# Fitting a nanobody to Leptospira VapC

The surface covered by this nanobody lies on the ribonuclease VapC from Leptospira. It consists mostly of helices and adjoining loops, with aromatic and aliphatic side chains set among charged ones.

Target sequence: MLIDSDVLIDYLRGYEKAIGWLHSISEPISISGYSYFELVEGCRNTKDLQRLEKFISVFEVLWLEEKEIQHALSILKINKFKNGMGFIDCLIGQTCISYKRRLYTFNLKHYKAFPGIKISKPYEK

Starting nanobody: QVQLVESGGGLVQAGGSLRLSCAASGIIVDDYDMAWYRQDPGKQRALVARILIGGATTYDDSVKGRFTISRDNAKNTVHLQMNSLKPEDTAVYYCNARTATAGANYWGQGTQVTVSS

Folding the sequences together gives this model.
Amino acid sequence: MLIDSDVLIDYLRGYEKAIGWLHSISEPISISGYSYFELVEGCRNTKDLQRLEKFISVFEVLWLEEKEIQHALSILKINKFKNGMGFIDCLIGQTCISYKRRLYTFNLKHYKAFPGIKISKPYEK
Amino acid sequence: QVQLVESGGGLVQAGGSLRLSCAASGIIVDDYDMAWYRQDPGKQRALVARILIGGATTYDDSVKGRFTISRDNAKNTVHLQMNSLKPEDTAVYYCNARTATAGANYWGQGTQVTVSS
């Protein structure tokens, strides 16, 4: 299973539903390397970064090969002006397809642009 | 072998303070979601406070502003500073350490806190 940035942010902020949900997962958990980029960009200082790196170390980080990135770019070109898809969401969506993983996210609208993507909400907000 | 050892419980008058300590061995407290739970007779353990791997802290509403959870990585210890204690804070308090996902879930033996009116 793959976890999107928004769920990871909820955990890092101490949102109890995110903490409880993560504690309940017995499957191997992965994150996209592009979620990792997004989380690092959101850090305000070195202490935030150190805390983030400690948390990220519990997950497998998944990266795309060049051909997969090029495919993500083609999806972005098609969808940029239809739904305002950002490049990070596009790379995360491609990671889910390339690794055949179900994505847990609250951002269902953008990821539907990927044919055959499996998406679920993790918990009720 | 993982061991969590609570200390610092006891009898205190209402309005007083206690500092609970959880000394860990066999794990590094900075690698775990650490928590304090309380148990009333005949009830399930209830969350009091957490300190997460990412450093965020959360509290049960009944203790916000009165209790503070903290981590001392140098001593491999987690603390619960309990201020403005009330008779309803009387319970057995447990230290808990668990992985961020399902996996390890460790408990201490508990320490009694008794608040007299």

None of these nanobodies has been made or assayed, and every structure and outcome is computed. Residues are numbered sequentially along each chain, without an antibody numbering scheme. Each trial mutates the reference, meaning the best design so far, and is compared with it.

## Trial 1

Problem: What happens when CDR1 receives D30Y and D33E, and CDR2 receives G54D?

Solution: Predicted affinity falls. Binder Tyr30 only grazes target Lys54, where aspartate forms a salt bridge. Binder Glu33 keeps the hydrogen bonds to target Tyr11 and His23, while binder Asp54 gains contact with target Leu12 and Arg51. In CDR3, Arg98 loses its bond to the target's His23 backbone. The missing charge pair may matter, but the mutations cannot be judged separately.

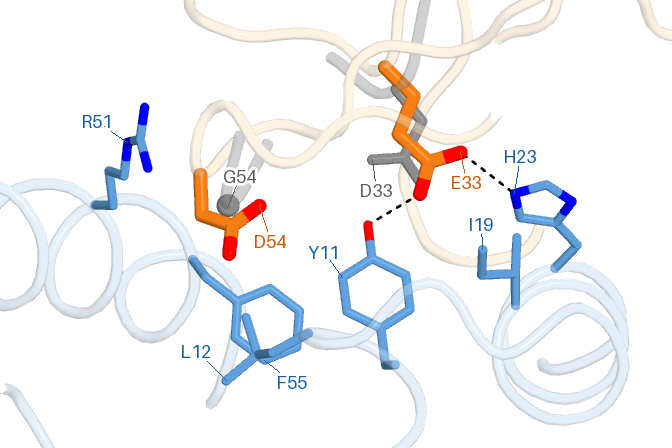
D33E and G54D near target Tyr11, Leu12, His23 and Arg51, with old side chains gray, new ones orange and target residues blue. In every panel, a dashed line is a polar contact in that particular model; some don't hold up in repeat predictions, and the text doesn't count them.

## Trial 2

Problem: How does the starting design respond to D31L in CDR1 with R50H and G54R in CDR2?

Solution: It is far less likely to bind, by the model, and has no reliable placement on the target. In the reference, binder Asp31 pairs with target Lys54, and binder Arg50 with target Glu16. Removing these attractions and adding a positive charge near target Arg51 could each contribute.

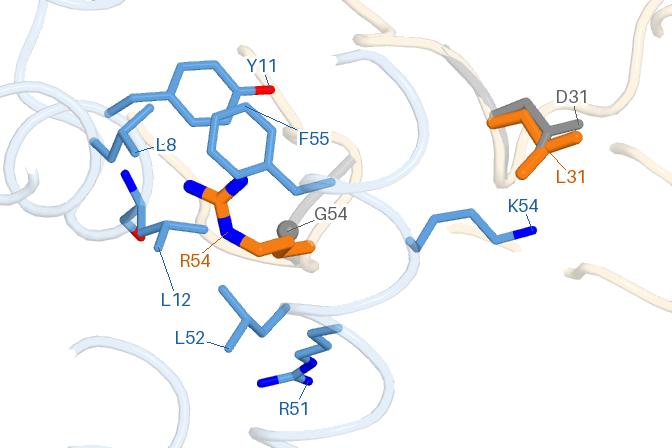
G54R and D31L, laid onto the reference pose, near target Tyr11, Leu12, Arg51 and Lys54.

## Trial 3

Problem: What does a large aromatic in CDR3, T101W, do to the complex?

Solution: It is predicted to destabilize the complex. Binder Thr101 rests on target Ile29, whereas tryptophan also reaches Glu27, Pro28 and Phe59 and bonds to the Val58 backbone. However, binder Ala102 loses its backbone bond to target His23 and its packing on Ile25 and Ser26. The bulky ring probably gains its contacts by displacing its neighbor.

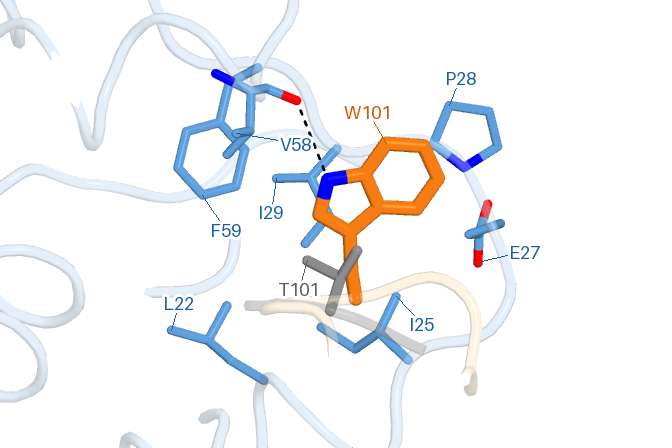
T101W beside target Glu27, Pro28, Ile29, Val58 and Phe59.

## Trial 4

Problem: What follows from A100H, one position earlier in CDR3?

Solution: The modelled interface improves, and this design becomes the reference. Binder Ala100 offers only a backbone bond to target His23. Histidine gives that up, but lies against target Tyr11, Phe55, Val58 and Phe59 and hydrogen-bonds to the Phe55 backbone. A flat ring with polar nitrogens seems well suited to a greasy patch with an accessible backbone group. Binder Asp30 also gains a salt bridge to target Arg51.

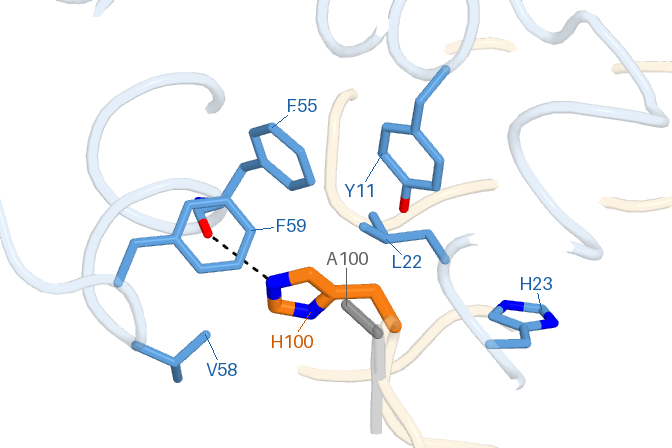
A100H among target Tyr11, Phe55, Val58 and Phe59.

## Trial 5

Problem: With His100 in place, what is the effect of R98Q in CDR3?

Solution: The mutation is predicted to be very harmful. Like arginine, binder Gln98 touches and hydrogen-bonds to target His23, though it no longer bonds to that residue's backbone. Farther away, binder Asp30 loses its salt bridge to target Arg51, and binder Thr58 its hydrogen bond to target Glu16. The small local change does not readily explain so large an effect.

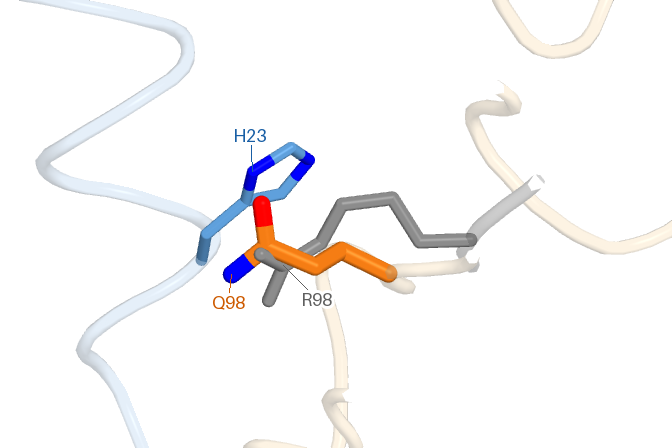
R98Q next to target His23.

## Trial 6

Problem: How do the charge-preserving mutations D33E in CDR1 and R50K in CDR2 fare alongside G55L?

Solution: Predicted affinity falls sharply. Binder Glu33 retains the bonds to target Tyr11 and His23, and binder Leu55 settles against target Arg51. Binder Lys50, however, hardly reaches target Glu16 or Ile19, so arginine's salt bridge and packing disappear. Whichever mutation is responsible, keeping a charge does not guarantee keeping its partner.

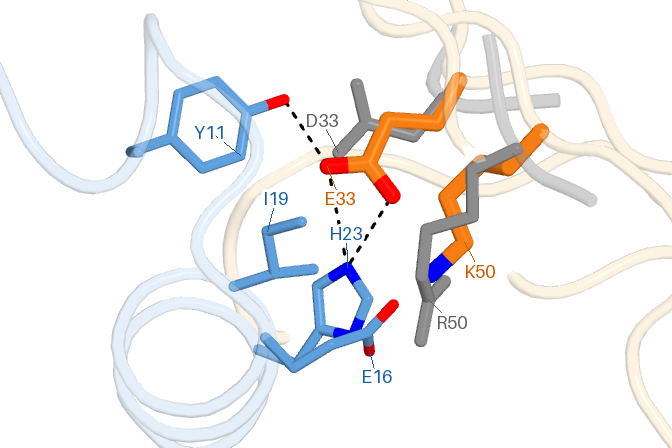
D33E and R50K with target Tyr11, Glu16, Ile19 and His23.

## Trial 7

Problem: What results from combining T58Q in CDR2 with R98Q and T101A in CDR3?

Solution: The modelled interface deteriorates badly. Binder Gln58 bonds to the backbone of target Gly14 in place of threonine's bond to Glu16. Binder Ala101 is too short to keep threonine's contact with target Leu22 and Ile29, and Gln98 again lacks the bond to the target's His23 backbone. Since R98Q alone is predicted to be very harmful, the other mutations remain hard to judge.

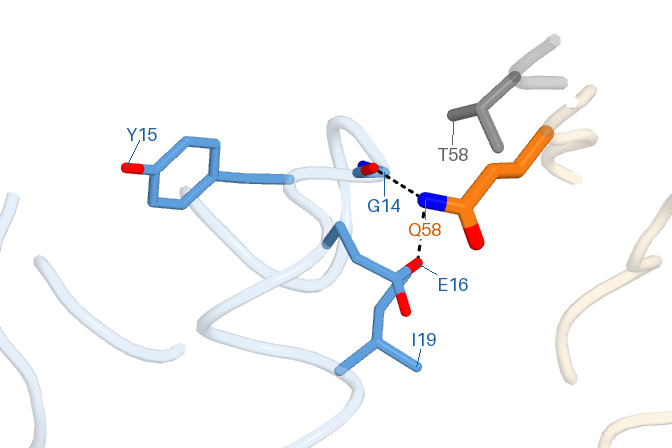
T58Q near target Gly14, Glu16 and Ile19.

## Trial 8

Problem: What do I53V in CDR2 and T101V and A102G in CDR3 do together?

Solution: They are predicted to stabilize the complex, and all are carried forward. Binder Val101 replaces threonine's hydroxyl with a methyl and touches target Ile25, Val58 and Phe59 as well as Leu22 and Ile29. Binder Gly102 gives up side-chain packing and moves a backbone bond from target His23 to Leu22. Binder Val53 stays on target Lys54 and Phe55, while its backbone gains a bond to Tyr11. A closer hydrophobic fit is a plausible reason, but the credit belongs to the set.

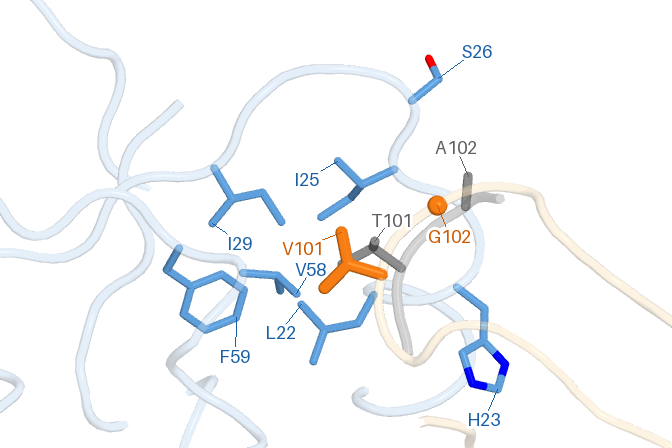
T101V and A102G against target Leu22, Ile25, Ile29, Val58 and Phe59.

## Trial 9

Problem: Starting from this reference, what does V53Y do in CDR2?

Solution: The nanobody becomes much less likely to bind, by the model. Binder Tyr53 still lies on target Lys54 and Phe55 and bonds to their backbone, but valine's backbone bonds to target Tyr11 and Arg51 vanish. Binder Asp30 also lets go of target Arg51. The ring is probably too large to let CDR1 and CDR2 sit closely.

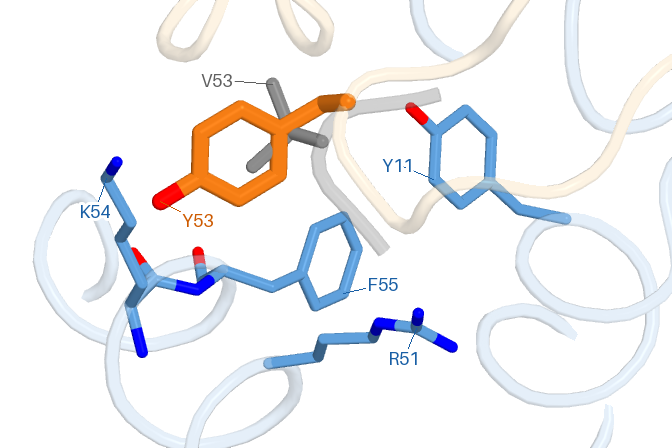
V53Y near target Tyr11, Arg51, Lys54 and Phe55.

## Trial 10

Problem: How does the complex take V53I and G54L in CDR2 with G102Y in CDR3?

Solution: The combination is predicted to destabilize it severely. Binder Leu54 packs against target Tyr11, Leu12, Arg51 and Phe55, but the backbone at binder positions 53 and 54 no longer bonds to Tyr11. Binder Tyr102 touches target Ile25 and Ser26 and shifts a backbone bond from Leu22 to His23. The added packing apparently fails to make up for the disturbed backbone fit.

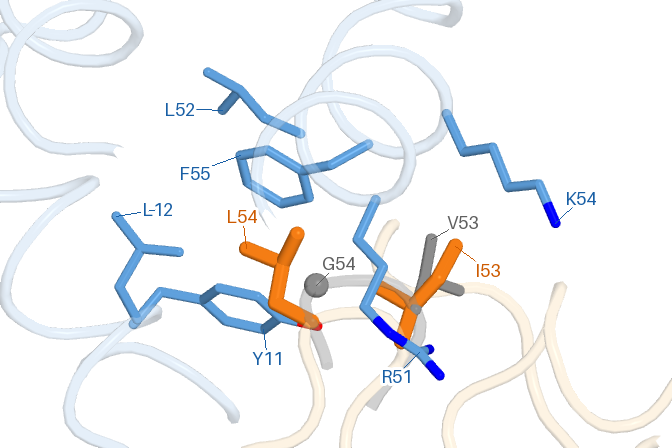
V53I and G54L among target Tyr11, Leu12, Arg51, Lys54 and Phe55.

## Trial 11

Problem: What is the effect of placing proline in CDR1 through D31P?

Solution: Predicted affinity falls steeply. Binder Asp31 forms a salt bridge with target Lys54, while proline makes no lasting contact. Neighboring Asp30 also loses its hold on target Arg51. Proline both removes a charge and restricts the backbone, so either effect could be at work.

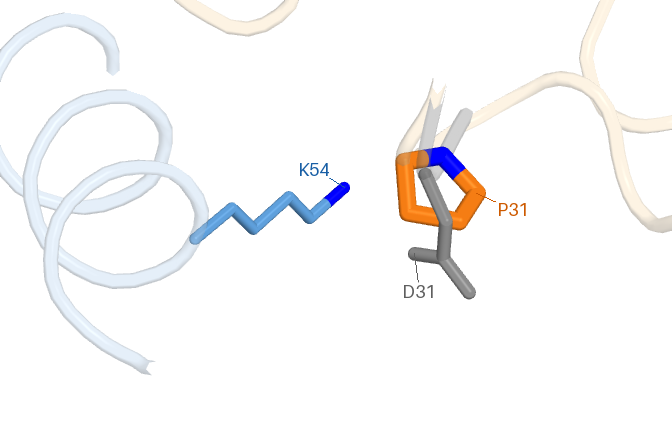
D31P beside target Lys54.

## Trial 12

Problem: What comes of R50F and G55N in CDR2 together with G102Q in CDR3?

Solution: The set is predicted to be very harmful, and no dependable binding orientation emerges. Phenylalanine cannot reproduce the salt bridge from binder Arg50 to target Glu16. Binder Gly55 lies near target Arg51, and binder Gly102 bonds to the backbone of target Leu22 and Ile25, but how their replacements behave is unknown.

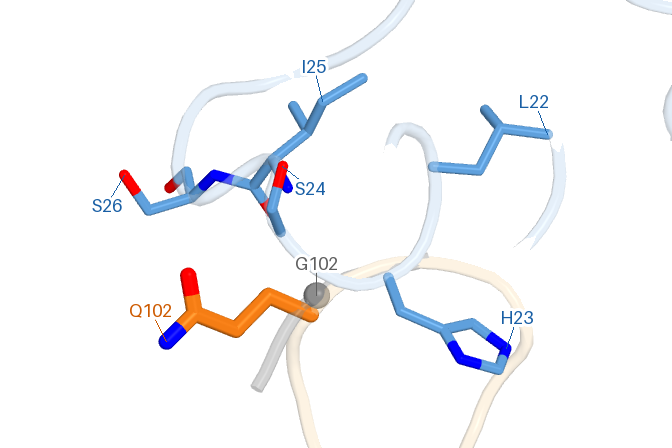
G102Q near target Leu22, His23, Ile25 and Ser26.

## Trial 13

Problem: How does R98H in CDR3 compare with the reference?

Solution: It is predicted to be helpful, and the reference now carries His98. Histidine keeps arginine's packing on target His23 but drops the hydrogen bond to its backbone. Binder Gly102 also loses its bond to target Ile25, so the contacts do not explain the gain. Glutamine lacks the same His23 bond with the opposite outcome, which suggests that side-chain shape matters more here than that bond.

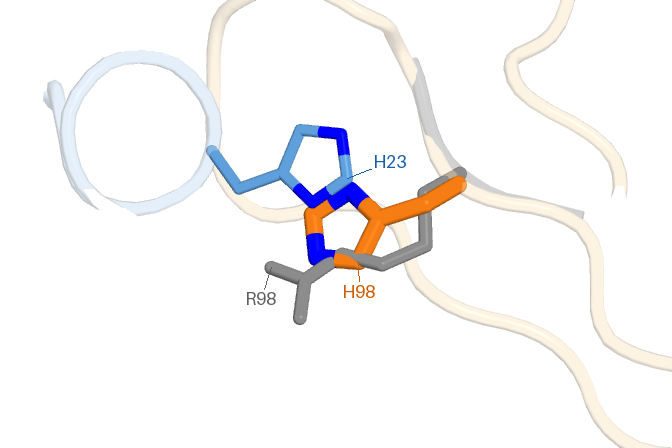
R98H next to target His23.

## Trial 14

Problem: What happens when CDR2 takes V53I, G54L and G55A?

Solution: The modelled interface deteriorates. Binder Leu54 again covers target Tyr11, Leu12, Arg51 and Phe55, and binder Ala55 touches Arg51. Yet the loop's backbone bonds to target Tyr11 are lost, and binder His100 slips off that ring. Extra bulk in this turn may hold the nanobody away from the tyrosine.

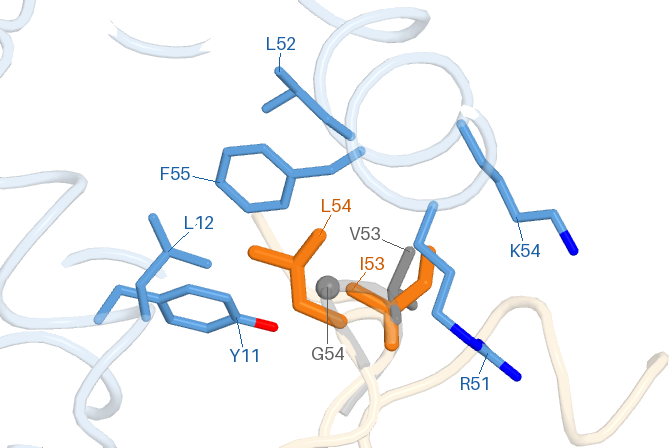
V53I and G54L with target Tyr11, Leu12, Arg51 and Phe55.

## Trial 15

Problem: How does the design fare with D30M in CDR1 and R50S and L52N in CDR2?

Solution: Predicted affinity falls a long way. Binder Met30 leans on target Lys54 but cannot form aspartate's salt bridges to Arg51 and Lys54. Binder Ser50 loses arginine's contact with target Glu16 and Ile19. Binder Asn52 bonds to the target's Tyr11 backbone but gives up leucine's packing on Ile19. Charge pairing and hydrophobic cover are lost together, and both probably count.

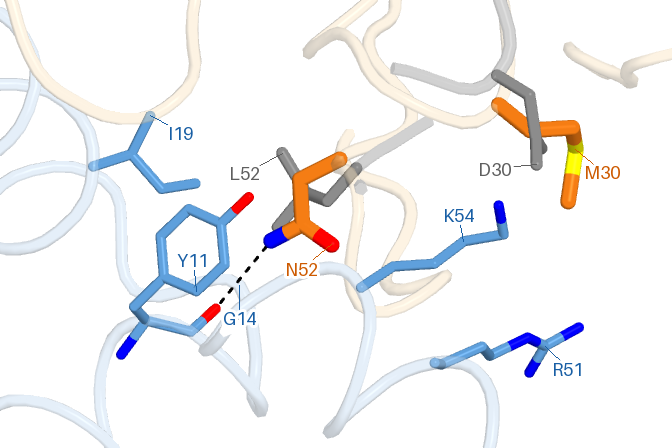
L52N and D30M near target Tyr11, Ile19, Arg51 and Lys54.

## Trial 16

Problem: What do R50K, G54L and G55E do to CDR2?

Solution: They are predicted to destabilize the complex greatly. Here binder Lys50 keeps both the salt bridge to target Glu16 and the contact with Ile19. Binder Glu55 touches target Arg51 without forming a salt bridge. Binder Leu54 adds packing around target Tyr11, but the backbone bonds from binder positions 53 and 54 to that tyrosine disappear again, which may be the main cost.

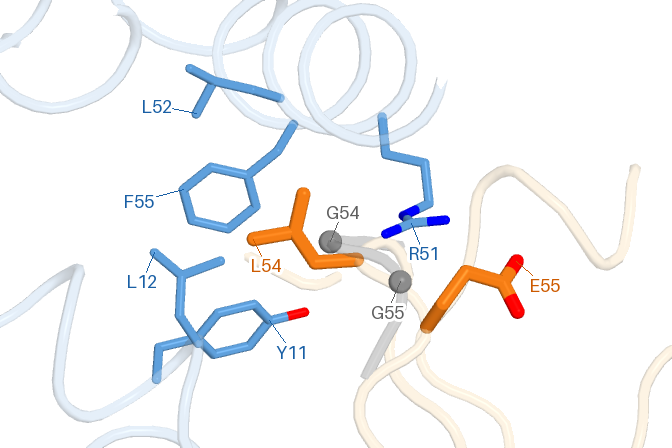
G54L and G55E near target Tyr11, Leu12, Arg51 and Phe55.

## The resulting design

The best design is the one from trial 13, carrying I53V, R98H, A100H, T101V and A102G. It is far more likely to bind than the starting nanobody, by the model, and its interface is predicted with confidence.

Final nanobody: QVQLVESGGGLVQAGGSLRLSCAASGIIVDDYDMAWYRQDPGKQRALVARILVGGATTYDDSVKGRFTISRDNAKNTVHLQMNSLKPEDTAVYYCNAHTHVGGANYWGQGTQVTVSS

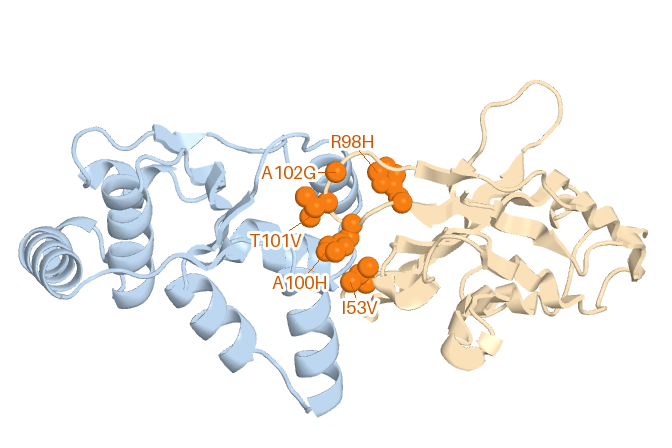
The whole final complex, with the target pale blue, the binder pale orange and the side chains that differ from the start as orange spheres.

## What this target wants from a binder

The predictions favor moderately sized CDR3 side chains on the target's hydrophobic patch. Binder His100 supplies a polar ring against target Tyr11, Phe55 and Val58, and binder Val101 fits among target Leu22, Ile25, Ile29, Val58 and Phe59. Binder Gly102 accompanies them with a backbone bond to target Leu22. Facing target His23, histidine at binder position 98 is preferred to arginine, and arginine to glutamine.

Around this patch, the favored designs keep complementary polar groups. Binder Asp30 and Asp31 face the target's basic Arg51 and Lys54, and binder Asp33 bonds to target Tyr11 and His23. Binder Arg50 pairs with target Glu16 and joins binder Leu52 in covering target Ile19. Every design that replaces Arg50 does much worse in the predictions, although it is never mutated alone.

The predictions also favor a compact CDR2 turn, with Val53, Gly54 and Gly55, that brings the binder's backbone close to target Tyr11 and Arg51. They argue against tyrosine at binder position 53, tryptophan at 101 and proline at 31, and, on the evidence of combined mutations only, against replacing the turn's glycines. On this surface, added bulk tends to be unfavorable when it costs existing backbone hydrogen bonds.